# Reading a minibinder interface on a DUF2787 domain-containing protein

Target, a DUF2787 domain-containing protein from Gammaproteobacteria: MKLTFDRSQCFVVPDALLSILNSTLAELTPPDTNSDTIILNFRDPDYSADDGGFHPVEIRLVKPHEFWQFAYITDFSFQGLPYPELVVDIDVCFIGEQVYSIYGGWLDKTSGEELKELFLTNFISYVEMEVFKVEVTFH

Starting minibinder, 67 residues: RDRSVIFLRSPRTGDLHLVIVPRGDPDAVEAARSLFRRLGGDLPNFSPRPGSPAERRARRAFARALA

Predicted structure:
Amino acid sequence: MKLTFDRSQCFVVPDALLSILNSTLAELTPPDTNSDTIILNFRDPDYSADDGGFHPVEIRLVKPHEFWQFAYITDFSFQGLPYPELVVDIDVCFIGEQVYSIYGGWLDKTSGEELKELFLTNFISYVEMEVFKVEVTFH
Amino acid sequence: RDRSVIFLRSPRTGDLHLVIVPRGDPDAVEAARSLFRRLGGDLPNFSPRPGSPAERRARRAFARALA
């Protein structure tokens, strides 16, 4: 399938990210032509609390009308001792128009834009390095 | 695409953060360092434990991609 994205959302995403999403979805067929939600999970199989690694990323896309929109782009990391749990580390929340960092909380607009840009450019590079396995879910 | 990687050690966790920046752009490097300090030593996507198999795997992946 091929997605046409809403270009007027509150955060600008790089064109390279849109290309990655369309390449990932190119050979997939949704089980229902009325599907209005896509969830992409990018996962490094070797990421663990003990060794670290590439953080998993989840992207949620929704189609309220004619064009697909981002709901969120979220990075997760293991936190806590002695029993680490996988928790939200960075959240680019399109609905709330805010960016979250686990250590910085919900950031002011300038810091949020800086983190979003660094996050997305690094994520794109990691996808190009083929470090992730990708799982796609339709709803 | 001209990229390089910088290494930032979290004072909070001791984890090593490998961050991709534009090659030859000292303003981008300083912006990433400043953001890292403001966020308590946390930055996106990748934090191998120093000396771990994950660090070695990451260094090989970066060498292939950025060569």

One part of the target site is a helical surface bearing L115, L118, F119, N122, Y126 and M129. The other is a strand and loop running from G52 to H55, beside acidic D44, D46, D50 and D51. The binder's second strand and first helix meet the helical surface, while its third strand and second helix reach toward the acidic loop.

All structures and binding changes here are computed, with none measured in the lab. Each variant is built on the working design, the best so far, and compared with it. Below, residues belong to the binder unless marked as the target's.

## V to Y at position 19

Problem: V19, in the second strand, rests against target L118. How does tyrosine affect the predicted bound state?

Solution: It is greatly destabilised, so valine stays. No reliable pose emerges, leaving no contacts to interpret, though the ring may simply be too large.

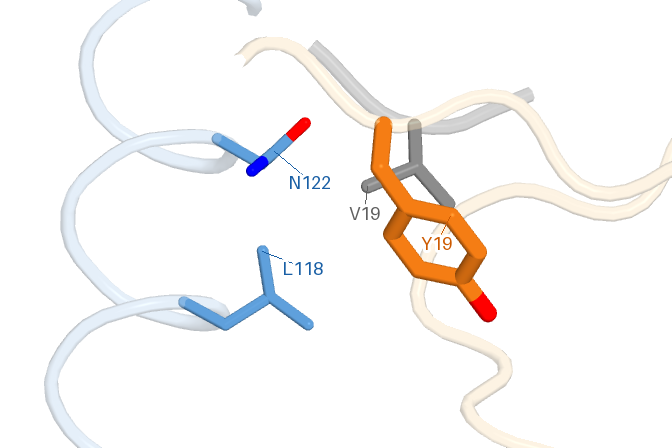
V to Y at position 19, with the old side chain gray, the new one orange, and target L118 and N122 blue. Throughout, dashed lines are the polar contacts of just the one model drawn; the text follows the consensus of the predictions, so the two can differ.

## D to W at position 15, F to S at position 46

Problem: D15 has no lasting target contact, and third-strand F46 touches target G53, F54 and Y126. Does this variant retain, exceed or fall short of the working design's predicted binding?

Solution: It far exceeds it, and both mutations carry forward. W15 lies against target D50, D51 and G52, while S46 touches target F54 and hydrogen-bonds to target Y126. Added surface coverage and the hydroxyl could both contribute.

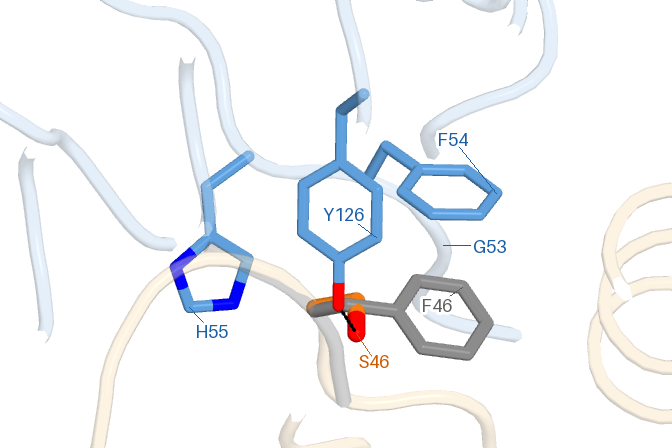
F to S at position 46, with target G53, F54, H55 and Y126.

## P to F at position 48, F to M at position 62

Problem: Third-strand P48 grazes target D51 through G53, and second-helix F62 meets target Y126 and M129. Are these mutations likely to strengthen binding?

Solution: Yes, the prediction improves, and this becomes the working design. F48 covers target G53 and F54, M62 keeps target M129, and L18 gains a backbone hydrogen bond to target N122. The helix and sheet may settle better, though neither mutation can take sole credit.

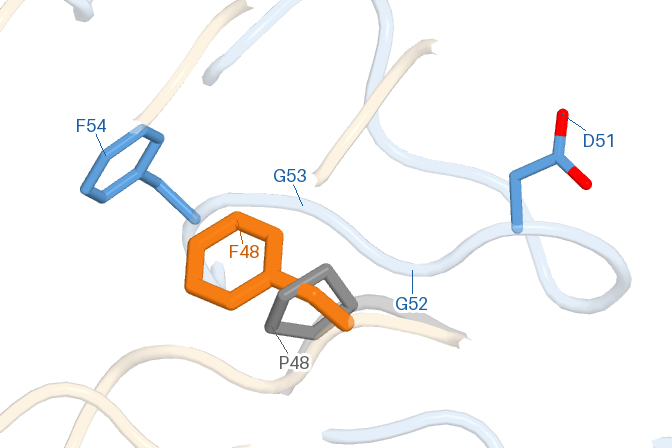
P to F at position 48, with target D51 through F54.

## R to M at position 12, S to M at position 47

Problem: Loop residue R12 hydrogen-bonds to target Y103, and third-strand S47 to target G53 and H55. Do two methionines leave predicted binding intact?

Solution: No, they impair it severely and are dropped. M12 loses target Y103. M47 keeps its backbone pairing with target G53, but both it and N45 lose their bonds to target H55. Nonpolar side chains probably cannot support this network.

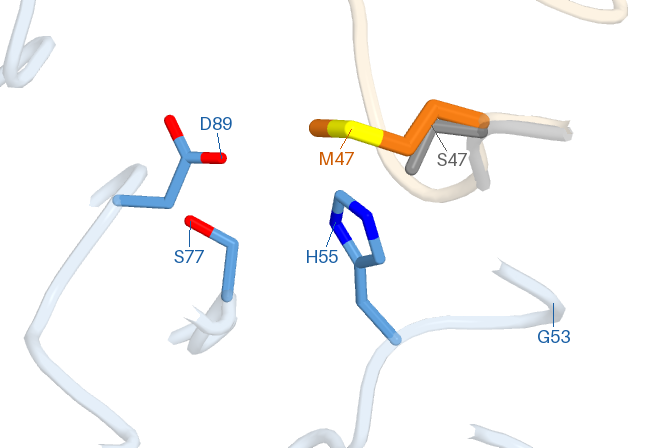
S to M at position 47, with target G53, H55, S77 and D89.

## R to K at position 57, A to Y at position 61

Problem: In the second helix, R57 forms salt bridges with target D44 and D46, and A61 touches target M129. What do these mutations do to the modelled bound state?

Solution: It is essentially unaltered, and neither is kept. K57 preserves both bridges, suggesting that positive charge suffices here. Y61 also reaches target V131, with no net gain for the pair.

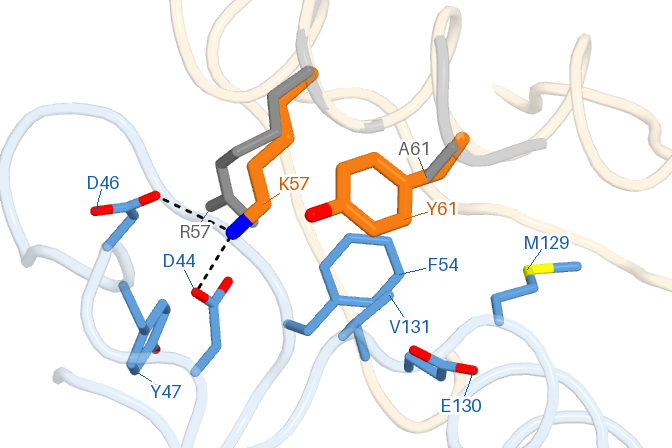
R to K at position 57 and A to Y at position 61, with target D44, D46, M129 and V131.

## R to M at position 12, L to G at position 35

Problem: R12 bonds to target Y103, and first-helix L35 sits against target E114 and L115. How does this variant's predicted binding compare with the working design's?

Solution: It falls far short, and the variant is discarded. Neither new residue holds a target contact, and R38, L39 and L43 lose contacts too. Glycine removes hydrophobic bulk and may loosen the helix, although M12 could share the blame.

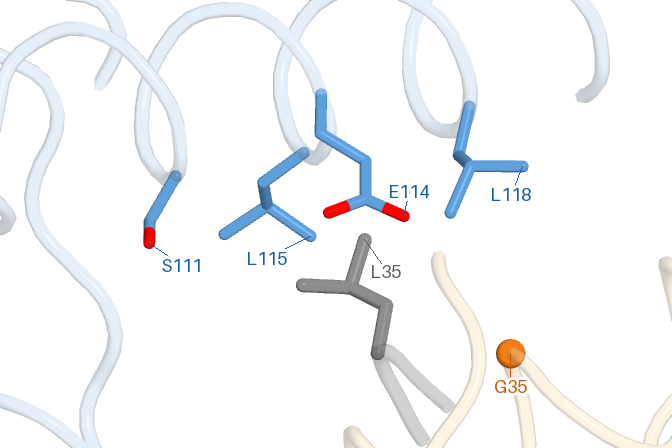
L to G at position 35, with target S111, E114, L115 and L118.

## A to L at position 54

Problem: A54, in the second helix, touches target D51. Is leucine likely to strengthen binding?

Solution: No, it is predicted to weaken it, so alanine stays. L54 touches target D46 as well as D51. A larger nonpolar group probably shields these acids from water without offering them a bonding partner.

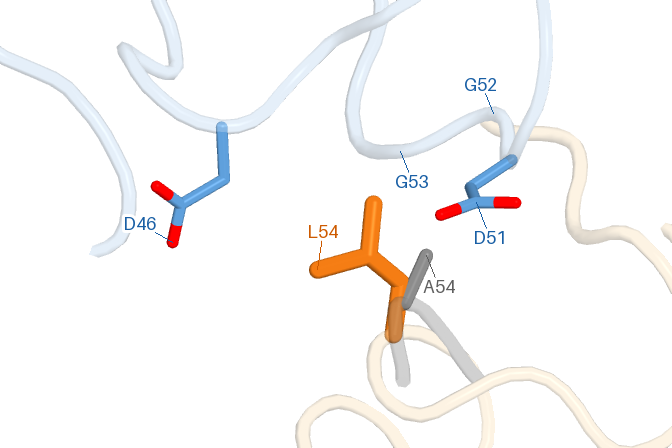
A to L at position 54, with target D46, D51, G52 and G53.

## R to L at position 38, P to F at position 44

Problem: First-helix R38 bonds to target S111 and E114. Loop residue P44 nestles among target I90, L115 and F119. Do these mutations leave predicted binding intact?

Solution: No, they impair it and are set aside. L38 only grazes target S111, F44 shifts to target L118 and N122, and N45 loses its bond to the backbone of target H55. Compact, rigid proline may position this loop better.

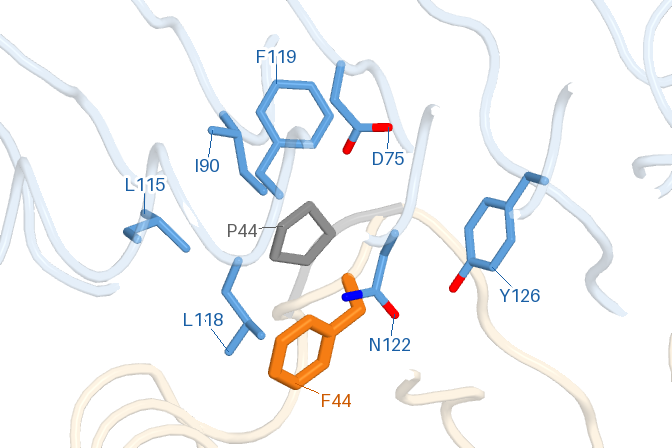
P to F at position 44, with target I90, L115, L118, F119 and N122.

## D to S at position 42, S to F at position 46

Problem: Loop residue D42 touches target Y103 near the like-charged target D89, and S46 hydrogen-bonds to target Y126. How does the modelled bound state respond to both mutations?

Solution: It is destabilised, and the working design stands. S42 keeps target Y103 without the repulsion, but F46 cannot supply serine's hydrogen bond. That loss may outweigh any electrostatic relief.

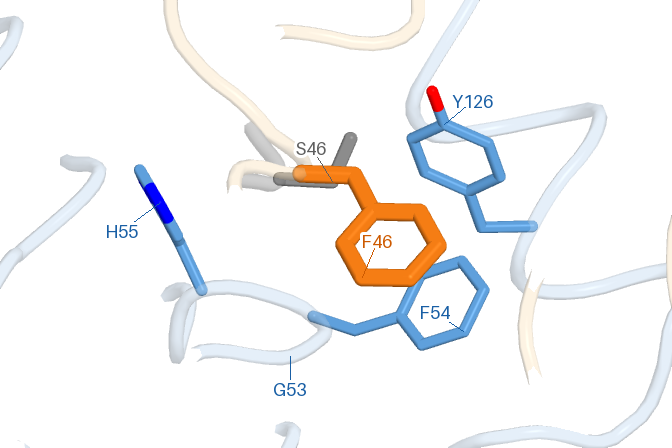
S to F at position 46, with target G53, F54, H55 and Y126.

## R to D at position 38, S to N at position 52

Problem: R38 pairs with target E114, and loop residue S52 touches target D51. Does this variant retain, exceed or fall short of current predicted binding?

Solution: It falls far short and is dropped. N52 gains a hydrogen bond to target D51, but D38 loses steady contact. Turning attraction to target E114 into repulsion is a plausible cause.

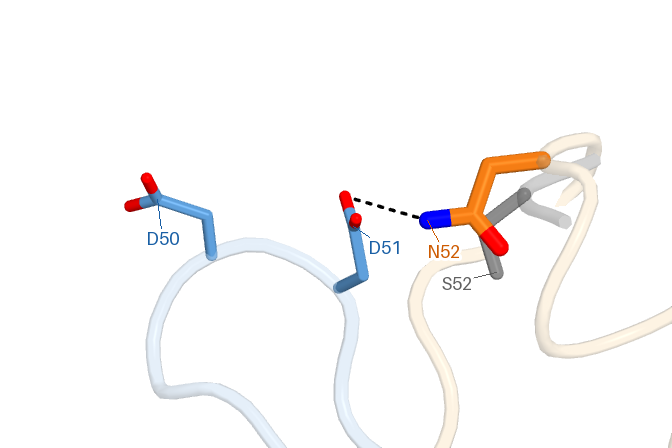
S to N at position 52, with target D50 and D51.

## F to T at position 48

Problem: F48 lies over target G53 and F54. Is threonine likely to strengthen binding?

Solution: No, the prediction is neutral, and F48 stays. T48 only skims target D51 through G53, while M62 gains target Y126. The ring appears dispensable, hinting that M62 matters in the earlier paired gain.

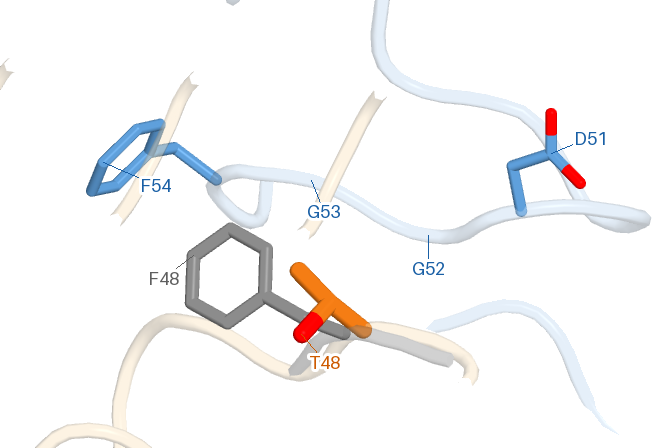
F to T at position 48, with target D51 through F54.

## S to P at position 46, R to K at position 57

Problem: S46 hydrogen-bonds to target Y126, and R57 bridges target D44 and D46. Does predicted binding survive these mutations intact?

Solution: No, it is impaired, and neither is kept. K57 holds both bridges, while P46 touches target F54 and Y126 without the hydrogen bond. Since lysine appears tolerated earlier, proline is the likelier cause, and it may also distort the strand.

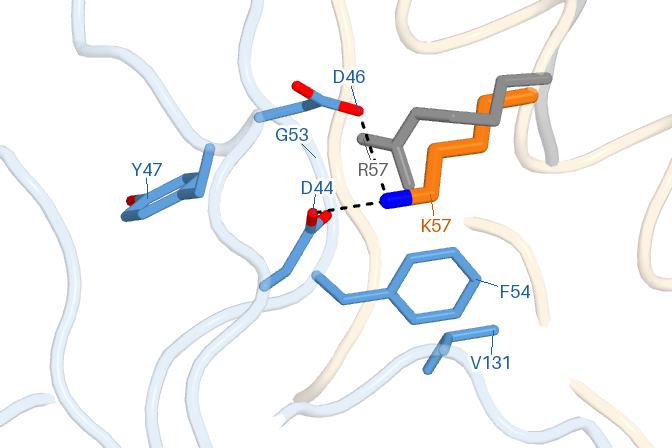
R to K at position 57, with target D44, D46, Y47 and F54.

## F to L at position 48, A to D at position 54

Problem: F48 meets target G53 and F54, and A54 meets target D51. How would you characterise this variant's impact on the predicted bound state?

Solution: It is strongly destabilising, and the variant is discarded. L48 keeps only target G53, and D54 makes just glancing contact near target D46 and D51. Because position 48 tolerates threonine, repulsion between acids seems the better explanation.

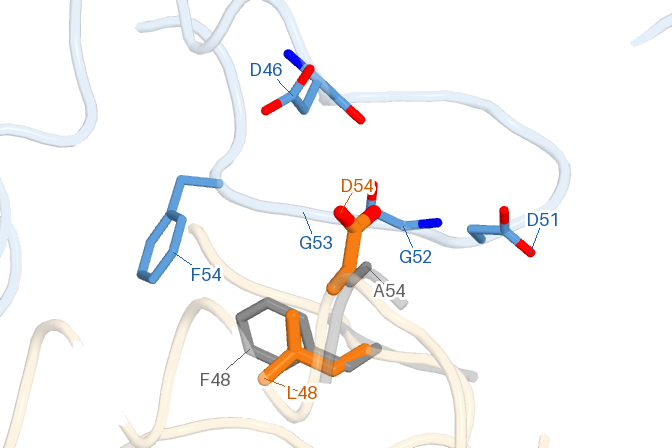
A to D at position 54 and F to L at position 48, with target D46, D51, G53 and F54.

## I to T at position 20, R to L at position 38

Problem: Second-strand I20 touches target S125 and Y126, and R38 bonds to target S111 and E114. Does this variant match the working design's predicted binding?

Solution: It roughly matches it and is not adopted. T20 hydrogen-bonds to target S125 and keeps a backbone bond to target N122, while L38 finds target L107. Either the salt bridge is dispensable or the new contacts compensate.

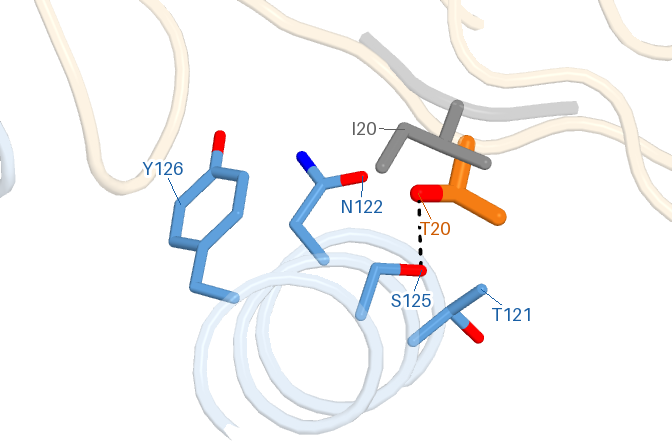
I to T at position 20, with target T121, N122, S125 and Y126.

## W to N at position 15, L to F at position 43

Problem: Second-strand W15 covers target D50 through G52, and loop residue L43 touches target L118. Are these mutations likely to strengthen binding?

Solution: No, predicted binding weakens, and both are dropped. F43 still meets target L118, but N15 has no stable partner. Losing tryptophan's broad surface is the more apparent cost, though it is not isolated.

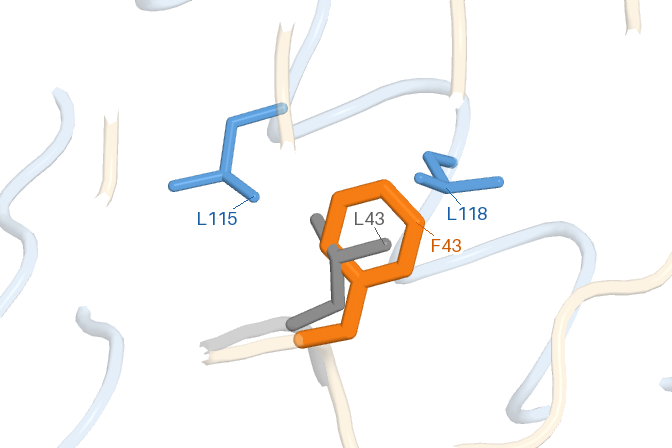
L to F at position 43, with target L115 and L118.

## L to N at position 35, R to Y at position 38

Problem: L35 rests on target E114 and L115, and R38 bonds to target S111 and E114. Do these mutations leave predicted binding intact?

Solution: No, it suffers greatly, and the working design stands. N35 scarcely reaches target E114, Y38 holds no contact, and L39 and L43 lose packing. As in the glycine variant, the first helix seems to lose its seating.

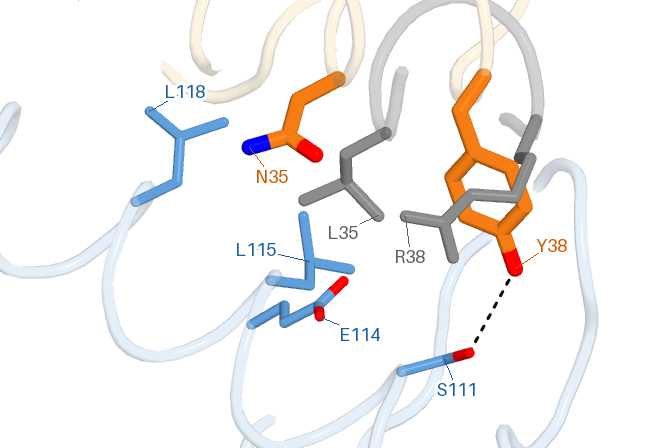
L to N at position 35 and R to Y at position 38, with target S111, E114, L115 and L118.

## L to A at position 18

Problem: Second-strand L18 touches target Y126 and makes backbone hydrogen bonds to target N122 and Y126. What does alanine do to the modelled bound state?

Solution: It stabilises it, and A18 carries forward. Only its bond to target N122 remains, but V19 gains packing with target L118, I20 with target N122, and M62 with target F54. The smaller side chain probably lets its neighbours settle closer.

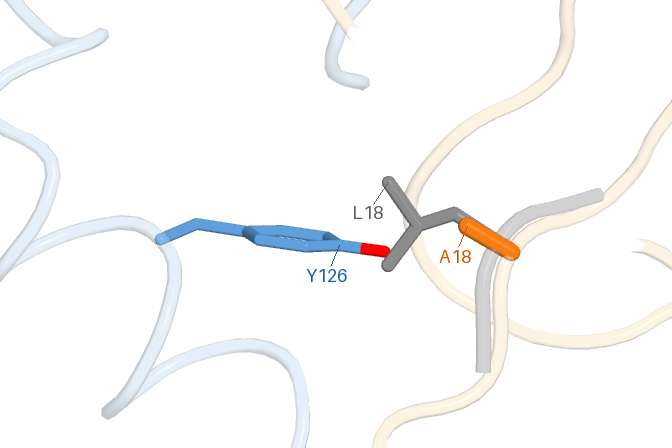
L to A at position 18, with target Y126.

## S to T at position 47

Problem: S47 hydrogen-bonds to target G53 and H55. Does the threonine variant retain, exceed or fall short of current predicted binding?

Solution: It retains it, and serine stays. T47 preserves the bonds and adds packing against target H55. The shared hydroxyl probably makes the two interchangeable.

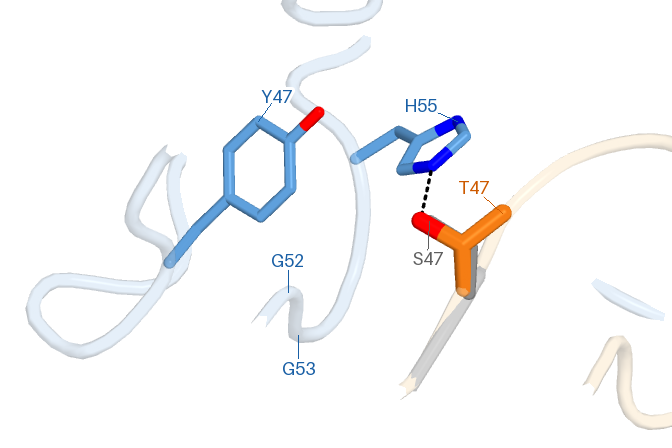
S to T at position 47, with target Y47, G52, G53 and H55.

## What this target wants from a binder

The best design carries W15, A18, S46, F48 and M62. It ranks far above the start in predicted binding, and its interface is modelled with confidence.

Final sequence: RDRSVIFLRSPRTGWLHAVIVPRGDPDAVEAARSLFRRLGGDLPNSSFRPGSPAERRARRAMARALA

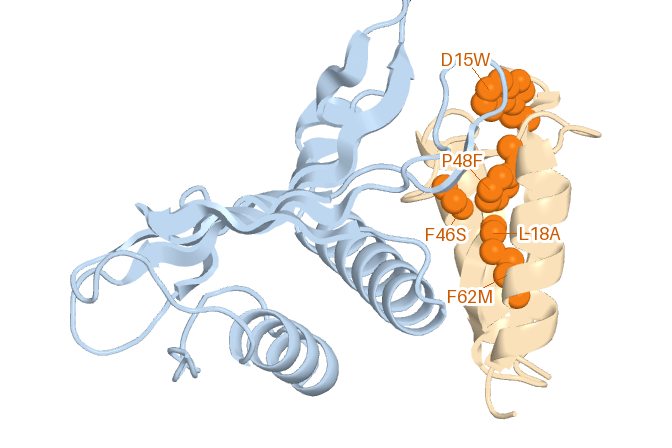
The final complex, with the target pale blue, the binder pale orange and side chains that differ from the start as orange spheres.

At the centre, the predictions favor compact P44 against target I90, L115 and F119, with N45 and S47 pairing with the target backbone. Small hydroxyl side chains suit this stretch: serine at 46 for target Y126, and serine or threonine at 47 for target H55. Position 48 needs no ring.

On the helical surface, they favor modest nonpolar residues: alanine at 18, valine at 19, leucine at 35 and methionine at 62. R12 and R38 provide polar partners for target Y103 and E114, although leucine at 38 is tolerated alongside T20. Near the acidic loop, they favor broad tryptophan at 15, small alanine at 54 and a positive charge at 57.

Single mutations argue against tyrosine at 19 and leucine at 18 or 54. Paired mutations argue, less directly, against acids at 38 or 54, glycine or asparagine at 35, phenylalanine at 44, and removing the hydrogen-bonding groups at 12, 46 and 47.